Fitting a nanobody to a bacterial DUF1499 protein

A proline sat in a loop just past the end of a helix, its ring offering a small nonpolar patch between two glutamates. It marked the site studied here on a bacterial DUF1499 domain-containing protein, and the binder was a nanobody of 126 residues. None of the nanobodies described was made or assayed, so every structure and every effect on binding is a computed prediction.

The target sequence: MNARTFTQLKRTFYGTFSVALALSLVACSGSRPAYLGSPQTALQLCPSSPNCVSSLDNEEESHKITPLPFQTAGTNSAKLSAAIERNPSAEIVVNTESYIYAEYTSDIMGYVDDVEFLIIPSQQRIDVRSASRLGHSDFGVNRQRIEQLRKQLSEN

The starting nanobody: QVQLVESGGGLVQAGDSLRLSCAASGRTSDIRRMAWFRQAPGKEREFVAAISWLLGTTYYADSVRGRFTISKDNAKNTVNLRMNSLKSEDTAIYYCAARDPYRPGNAFKPGGYNYWGQGTQVTVSS

The two are predicted to dock like this:
Amino acid sequence: MNARTFTQLKRTFYGTFSVALALSLVACSGSRPAYLGSPQTALQLCPSSPNCVSSLDNEEESHKITPLPFQTAGTNSAKLSAAIERNPSAEIVVNTESYIYAEYTSDIMGYVDDVEFLIIPSQQRIDVRSASRLGHSDFGVNRQRIEQLRKQLSEN
Amino acid sequence: QVQLVESGGGLVQAGDSLRLSCAASGRTSDIRRMAWFRQAPGKEREFVAAISWLLGTTYYADSVRGRFTISKDNAKNTVNLRMNSLKSEDTAIYYCAARDPYRPGNAFKPGGYNYWGQGTQVTVSS
């Protein structure tokens, strides 16, 4: 083959195309940030990119979202984790009484959004941060996700 | 690593029931979700059902909802698919799949799973 990769194309090309597509989706998903994957006691502010929303009080308005409604004491983690798992794109990675971390995989391009929840009984609130792992614009997906969860928690 | 072995496939008549099983071995503590996919000749692999390991949440394709039931046995690291009211369009190779915590993915997509069994044939004759 004049091009050094083309002879592996043919019948394995169809299989190679499938594998290459899967690898491309993994590459677009990016690696989990190093600080995620273990329980946290605080959420980080959003970066400057518009693909992040957070309920932290000191967020700029473009990133700000209302905290999720606190449920009955002692039931928040269970109710929230059940609501999260209703979405087939969601996978809970960390699940404690005060902190939940879930990954959401976009149907478009396989992008991953990292979503953290901090349950604060003393303040009767659930703080949240929903951010795309890669890219710049999320077309409002991170905000829509949290609003959907808010709706589900109210209907419980 | 996780190894998956399916069993329970076979030839049945329309209206019959079958039960598929998938046994997981190896690093089974890494499993976060298990699923069944199926592939008919000339078609793409399609989602059938999944179950989360954490909460036992079940997911079904619309085409099988109400007819198929997925369940798990944590002690045996197995997932079962009870298939009732089988139809000729259910004819396919059924694959067991598992996902660990190191790969994000949607429950409905093959790309959301990193371990796959060899498949078991289900044939439904009219």

Residues are numbered sequentially along each chain, without an antibody numbering scheme. The proline was the target's P88, and the glutamates were E85 on the helix and E91 on a strand. In the starting model, the nanobody's CDR2 loop lay against the helix, with S52, T57 and Y59 hydrogen bonding to E85 and L55 resting on the target's S81 and E85. The nanobody's R33 and R99 formed salt bridges with E91, while the rest of CDR3 ran past the target's P88, T105 and D107. Each round made one or more mutations in the reference, meaning the best design up to that point, and was judged against it.

The first round, Y59R in CDR2, was predicted to destabilize the complex severely. The tyrosine had hydrogen bonded to the backbone of the target's E85 and laid its ring against P88. With arginine there was no reliable model of the complex, and so no new contacts to read. A flexible, charged chain was probably a poor substitute for a flat ring beside proline. The starting design remained the reference.

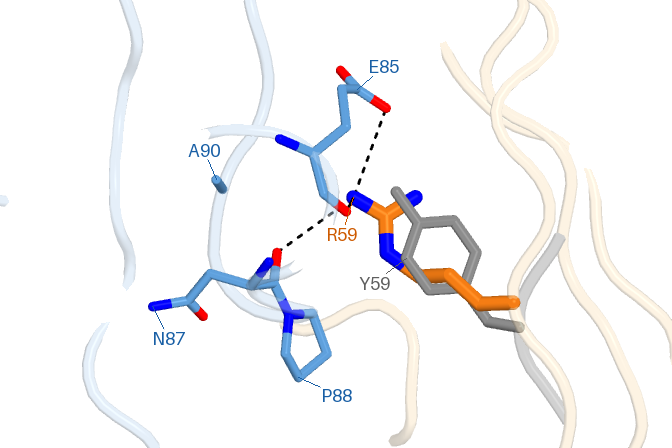
Y59R near the target's E85, N87, P88 and A90, with the old side chain in gray, the new one in orange and target residues in blue. Only one of the repeated predictions is pictured each time, with dashes for its possible hydrogen bonds; the discussion ignores those that don't recur across predictions.

Next came R99K in CDR3, which scored far above the starting design. Arginine had both leaned on the target's E91 and formed a salt bridge with it, and lysine kept the salt bridge. Its smaller charged tip may have fitted the space more easily, although the contacts alone did not account for so large a gain. K99 was carried forward in the new reference.

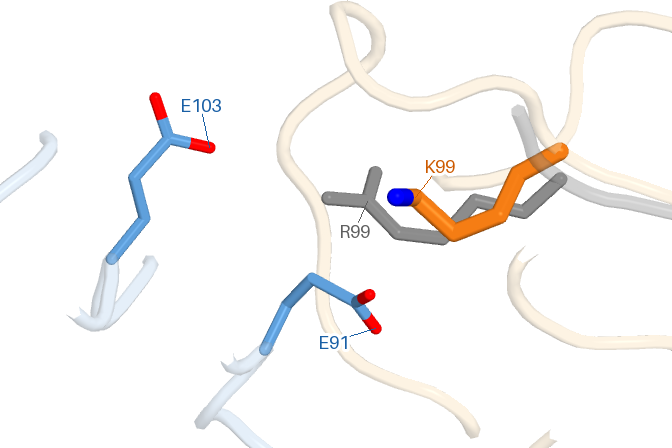
R99K with the target's E91 and E103.

P101V, also in CDR3, left predicted binding about where it was. The proline had reached the target's R32 through a backbone hydrogen bond, and valine made the same bond. A contact made by the main chain can survive a change of side chain, and the loop apparently did not need proline's rigidity here. The reference kept P101.

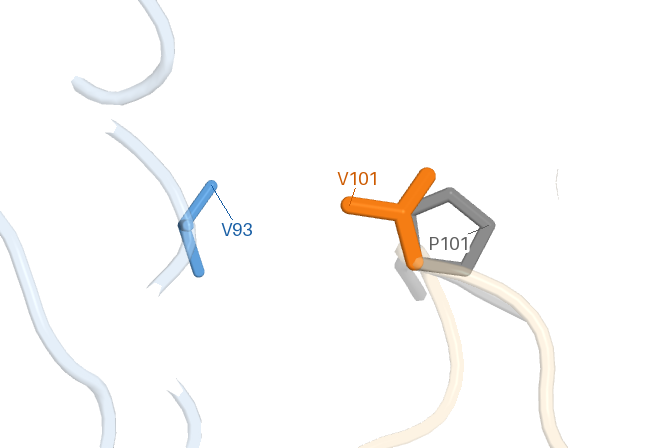
P101V near the target's V93, with the old binder laid onto the new pose.

The round that tried Y59F ranked about level with the reference. Removing the hydroxyl cost the hydrogen bond to the backbone of the target's E85, but the ring lay against R86, N87 and P88. Elsewhere, the nanobody's R32 settled against E91. Set beside the arginine result, this suggested that the ring mattered more than the hydroxyl. Tyrosine stayed.

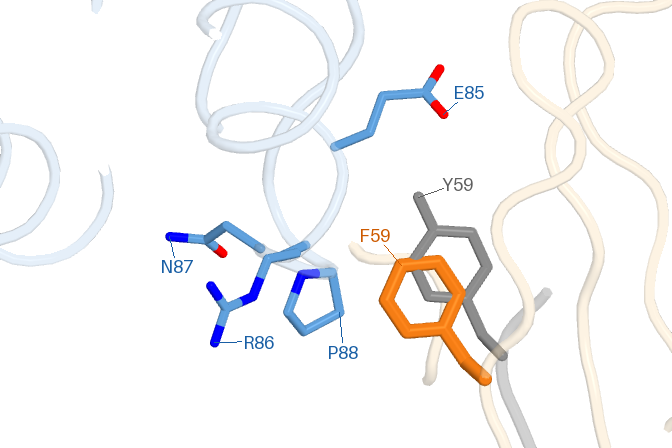
Y59F with the target's E85, R86, N87 and P88.

In CDR1, the nanobody's R32N was predicted to be harmful. The arginine had only grazed the target's E91, whereas asparagine formed a hydrogen bond with it. That looked like a gain, but it also removed a positive charge near an acidic residue, and charges attract even without close contact. The lost attraction may have outweighed the new bond, and the mutation was dropped.

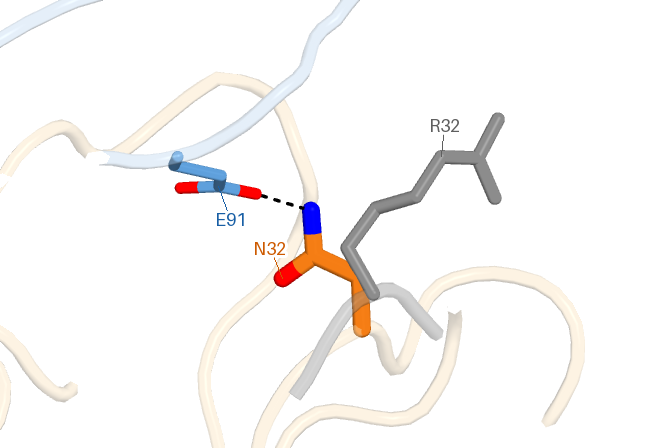
The nanobody's R32N with the target's E91.

Predicted binding was far weaker with G105R in CDR3. The glycine had made a backbone hydrogen bond to the target's T105, and the arginine variant gave no trustworthy binding pose. Glycine takes up little room and allows backbone angles that other residues resist, so either crowding or strain could have been responsible. G105 was retained.

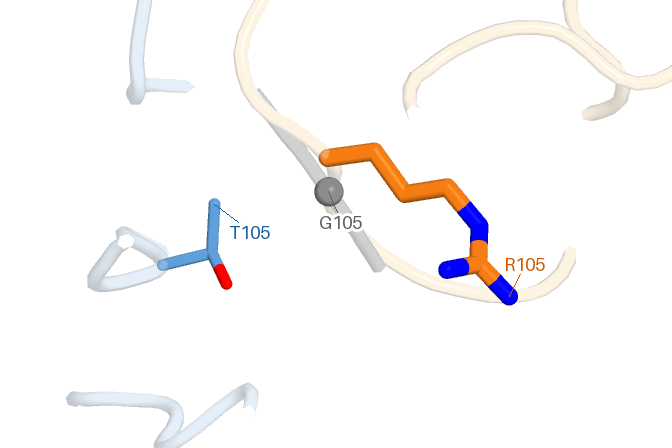
The nanobody's G105R with the target's T105.

Y102L made no real difference to the ranking. This CDR3 tyrosine had no consistent contact with the target, and leucine merely brushed the target's R32. The position seemed to lie at the margin of the interface, where either side chain would do. The reference was unchanged.

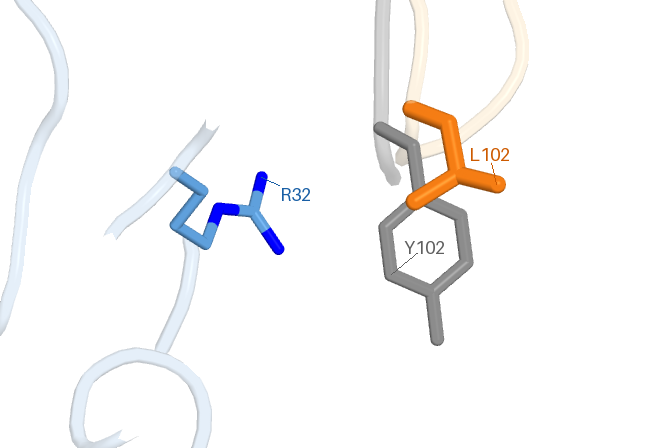
Y102L with the target's R32.

With K99G, the design scored far below the reference. Glycine removed the side chain that had formed the salt bridge to the target's E91, and the complex could no longer be modelled with confidence. Both arginine and lysine had supplied a positive charge here, which pointed to that pairing as an anchor, though glycine may also have loosened CDR3. Lysine stayed.

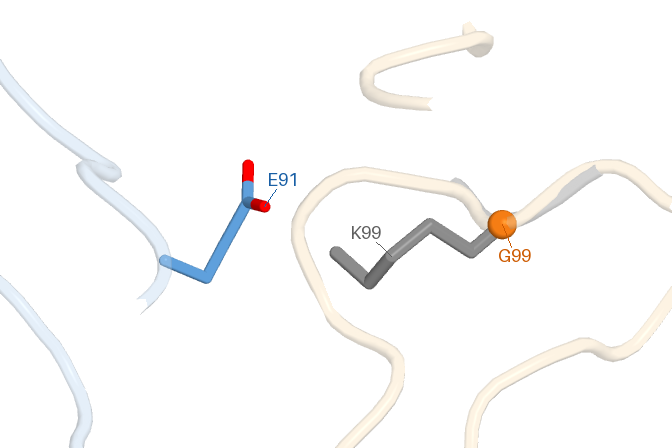
K99G with the target's E91, the variant laid onto the earlier design's pose.

Back in CDR2, S52K ranked worse. Serine had hydrogen bonded to the target's E85. Lysine lay along that residue and bonded to the backbone of E85, N87 and A90, without forming a salt bridge. Meanwhile the nanobody's Y102 met the target's R32, and its N106 traded a packing contact with S89 for a hydrogen bond. The new bonds may not have repaid the cost of tucking a long, charged chain into a place that suited a small hydroxyl. The mutation was not kept.

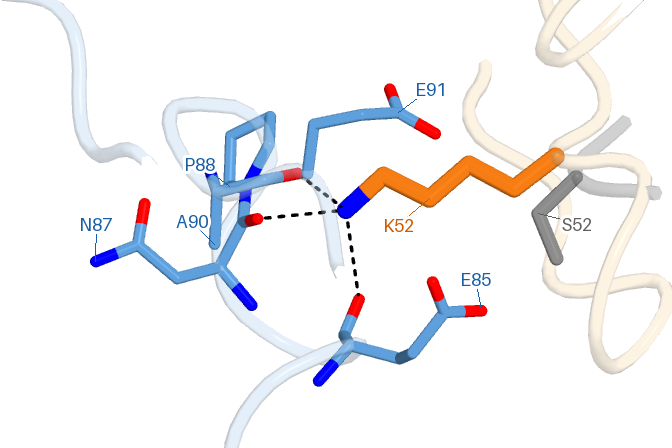
S52K with the target's E85, N87, P88, A90 and E91.

F108L in CDR3 was predicted to stabilize the complex. Phenylalanine and leucine both rested on the target's P88, so the nonpolar contact survived with a smaller side chain. Elsewhere, the nanobody's Y102 came against the target's R32, and its K109 lost touch with D107. Leucine may have fitted the proline more comfortably, but the contacts gave no clear reason for the gain. This design, with K99 and L108, became the reference.

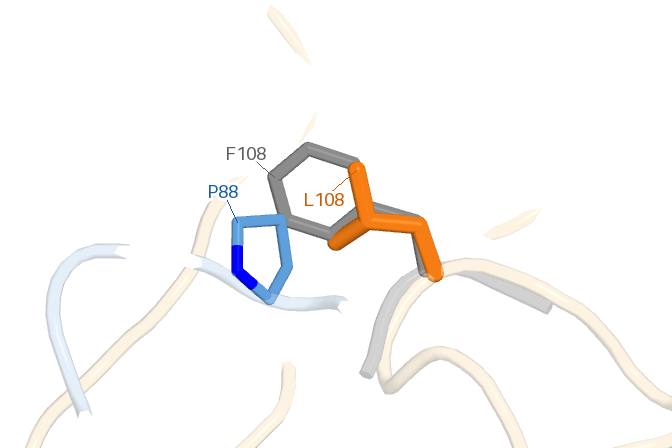
F108L with the target's P88.

The following round combined S52T with N106H, and the pair ranked better. In CDR2, threonine kept the hydrogen bond to the target's E85 and, with its extra methyl group, also pressed against that residue. In CDR3, asparagine had touched the target's P88 and S89 and hydrogen bonded to D107. Histidine gave up that bond and lay against P88, S89 and D107 alike.

The nanobody's P104 also gained contact with the target's E103, and K109 returned to D107, while P101 and Y102 let go of the target's R32. Closer packing at either mutated position could have helped, but neither mutation was tried alone, so the credit could not be divided. Both were carried forward.

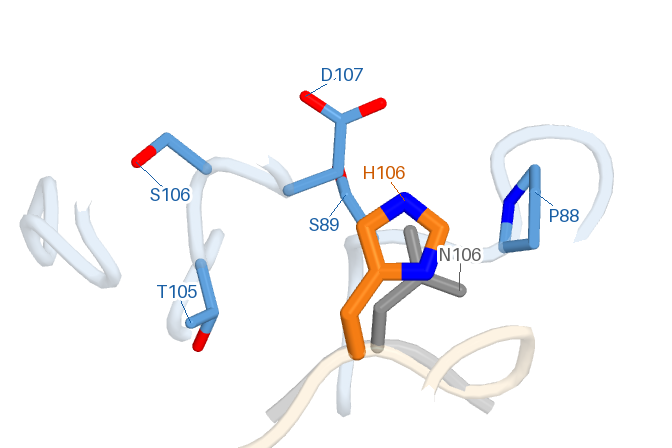
N106H with the target's P88, S89, T105, S106 and D107.

Together, T52Y and K109Y were predicted to weaken binding. Y52 still touched the target's E85, but exchanged threonine's hydrogen bond to it for bonds to the backbone of P88 and A90. Y109, in CDR3, kept lysine's contact with D107 and added a hydrogen bond, at the price of the positive charge. The nanobody's L55 and Y59 picked up contacts with A82 and R86 respectively, while P104 lost E103. Bulk at position 52 or the missing charge at 109 could have been to blame, and neither mutation was adopted.

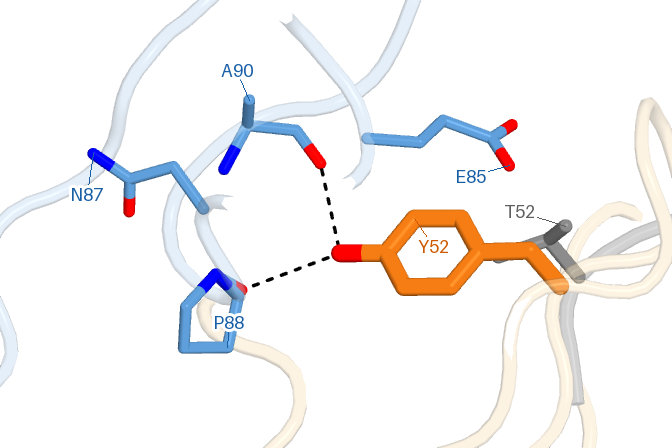
T52Y with the target's E85, N87, P88 and A90.

L55V in CDR2 ranked far worse. Leucine had spanned the target's S81 and E85, a turn apart on the helix, while the shorter valine reached only E85. Contacts also disappeared between the nanobody's L54 and the target's I92, between P104 and E103, and between K109 and D107. A salt bridge from the nanobody's R33 to E91 and a backbone bond from P101 to the target's R32 appeared in their place. Leucine's reach seemed to help seat the whole interface, and it was kept.

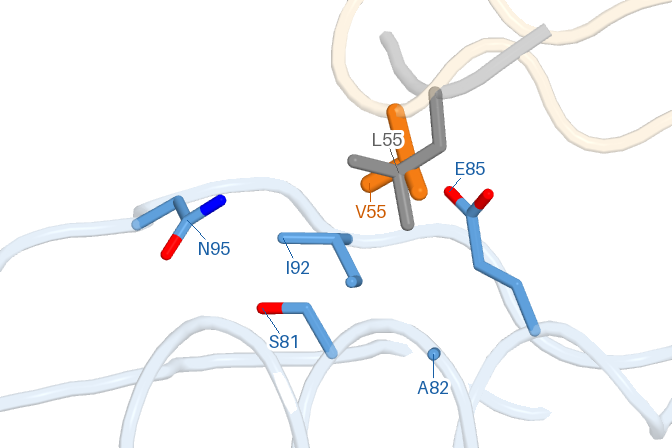
L55V with the target's S81, A82, E85, I92 and N95.

T52K scored below the reference. Lysine stayed against the target's E85 but lost the hydrogen bond to it, bonding instead to the backbone of N87 and A90. The nanobody's R33 gained a salt bridge with E91, and P104 again lost E103. Lysine had now fared worse than both serine and threonine, which supported the idea that this spot suited a short hydroxyl side chain. T52 remained.

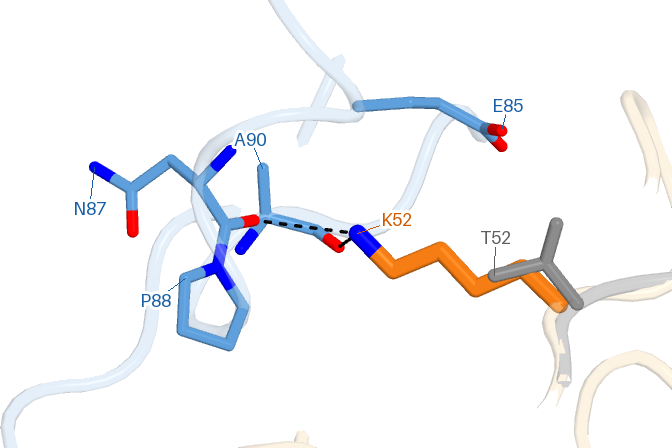
T52K with the target's E85, N87, P88 and A90.

The mutation K109R was predicted to be harmless, though no improvement. Arginine sat against the target's D107 as lysine had, and carried the same charge. The position apparently accepted either long, basic side chain, so the reference kept its lysine.

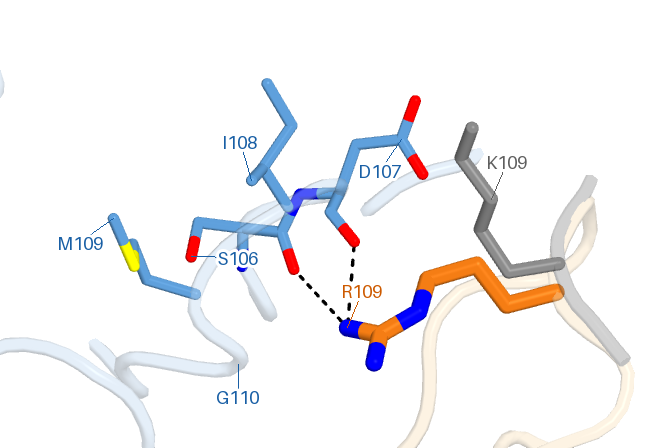
K109R with the target's S106, D107, I108, M109 and G110.

Predicted binding was weaker with Y59E. Glutamate held no lasting contact with the target, giving up both tyrosine's bond to the E85 backbone and its contact with P88. It also put a negative charge near the acidic E85. The nanobody's R33 gained a salt bridge to E91, which evidently did not compensate. Among the residues tried at position 59, only the aromatic ones held up, and tyrosine stayed.

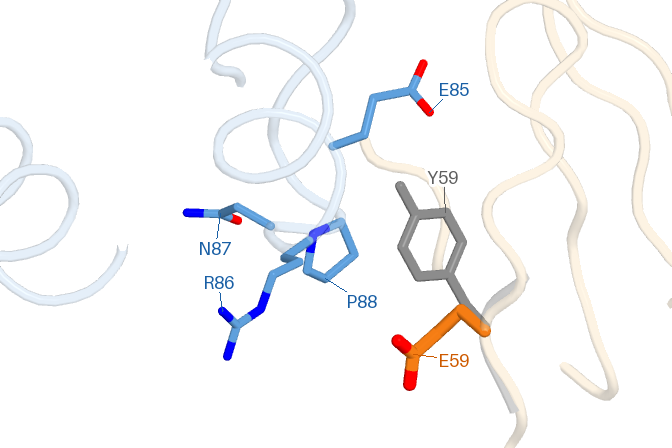
Y59E with the target's E85, R86, N87 and P88.

Pairing L55N with K109E was predicted to destabilize the complex. Asparagine hydrogen bonded to the target's S81 and E85 and still leaned on E85, but lost leucine's nonpolar contact with S81. Glutamate stayed against the target's D107, bringing like charges close together. Repulsion there and poorer packing on the helix were both plausible causes, and this round could not separate them. Both mutations were discarded.

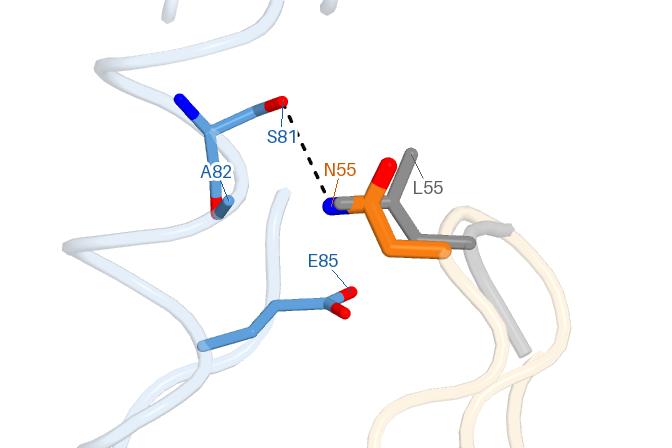
L55N with the target's S81, A82 and E85.

The best design overall was therefore the one carrying S52T, R99K, N106H and F108L. It ranked far better than the starting nanobody, and its interface was modelled with confidence.

Its sequence: QVQLVESGGGLVQAGDSLRLSCAASGRTSDIRRMAWFRQAPGKEREFVAAITWLLGTTYYADSVRGRFTISKDNAKNTVNLRMNSLKSEDTAIYYCAAKDPYRPGHALKPGGYNYWGQGTQVTVSS

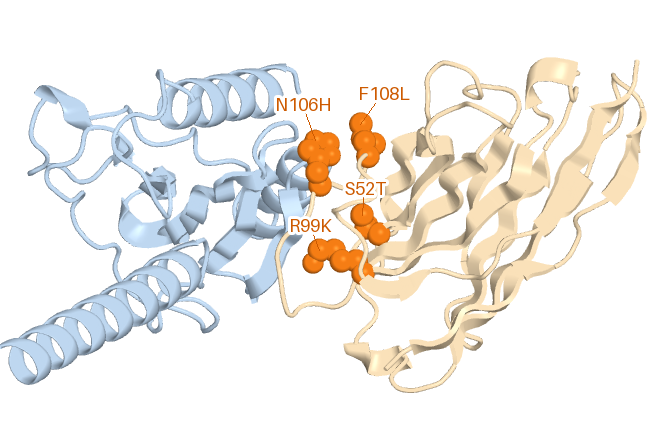
The whole final complex, with the target in pale blue, the nanobody in pale orange and the side chains that differ from the start as orange spheres.

For this target, the predictions favored a binder that held E85, P88 and E91 with closely fitting side chains. At the target's E85, that meant short hydroxyl residues at nanobody positions 52 and 57, with leucine at 55 reaching along the helix to S81 and L54 resting on I92. At P88, it meant an aromatic ring at 59, leucine in preference to phenylalanine at 108, and the backbone bond from the nanobody's A107. At E91, it meant a positive charge at 99, with lysine well ahead of arginine, and keeping the nanobody's R32 nearby. The remainder of CDR3 was best served by glycine at 105 against the target's T105 and either lysine or arginine at 109 beside D107. Histidine at 106 was favored as part of a pair with T52, and positions 101 and 102 tolerated the swaps tried.

The predictions argued against lysine at 52, a charged residue at 59, a shorter side chain at 55, glycine at 99 and arginine at 105. With less certainty, because they were tried only in pairs, they also disfavored tyrosine at 52, asparagine at 55, and tyrosine or glutamate at 109. New hydrogen bonds and salt bridges appeared in several designs that ranked worse, so an added polar contact was a poor reason to give up a side chain that already fitted.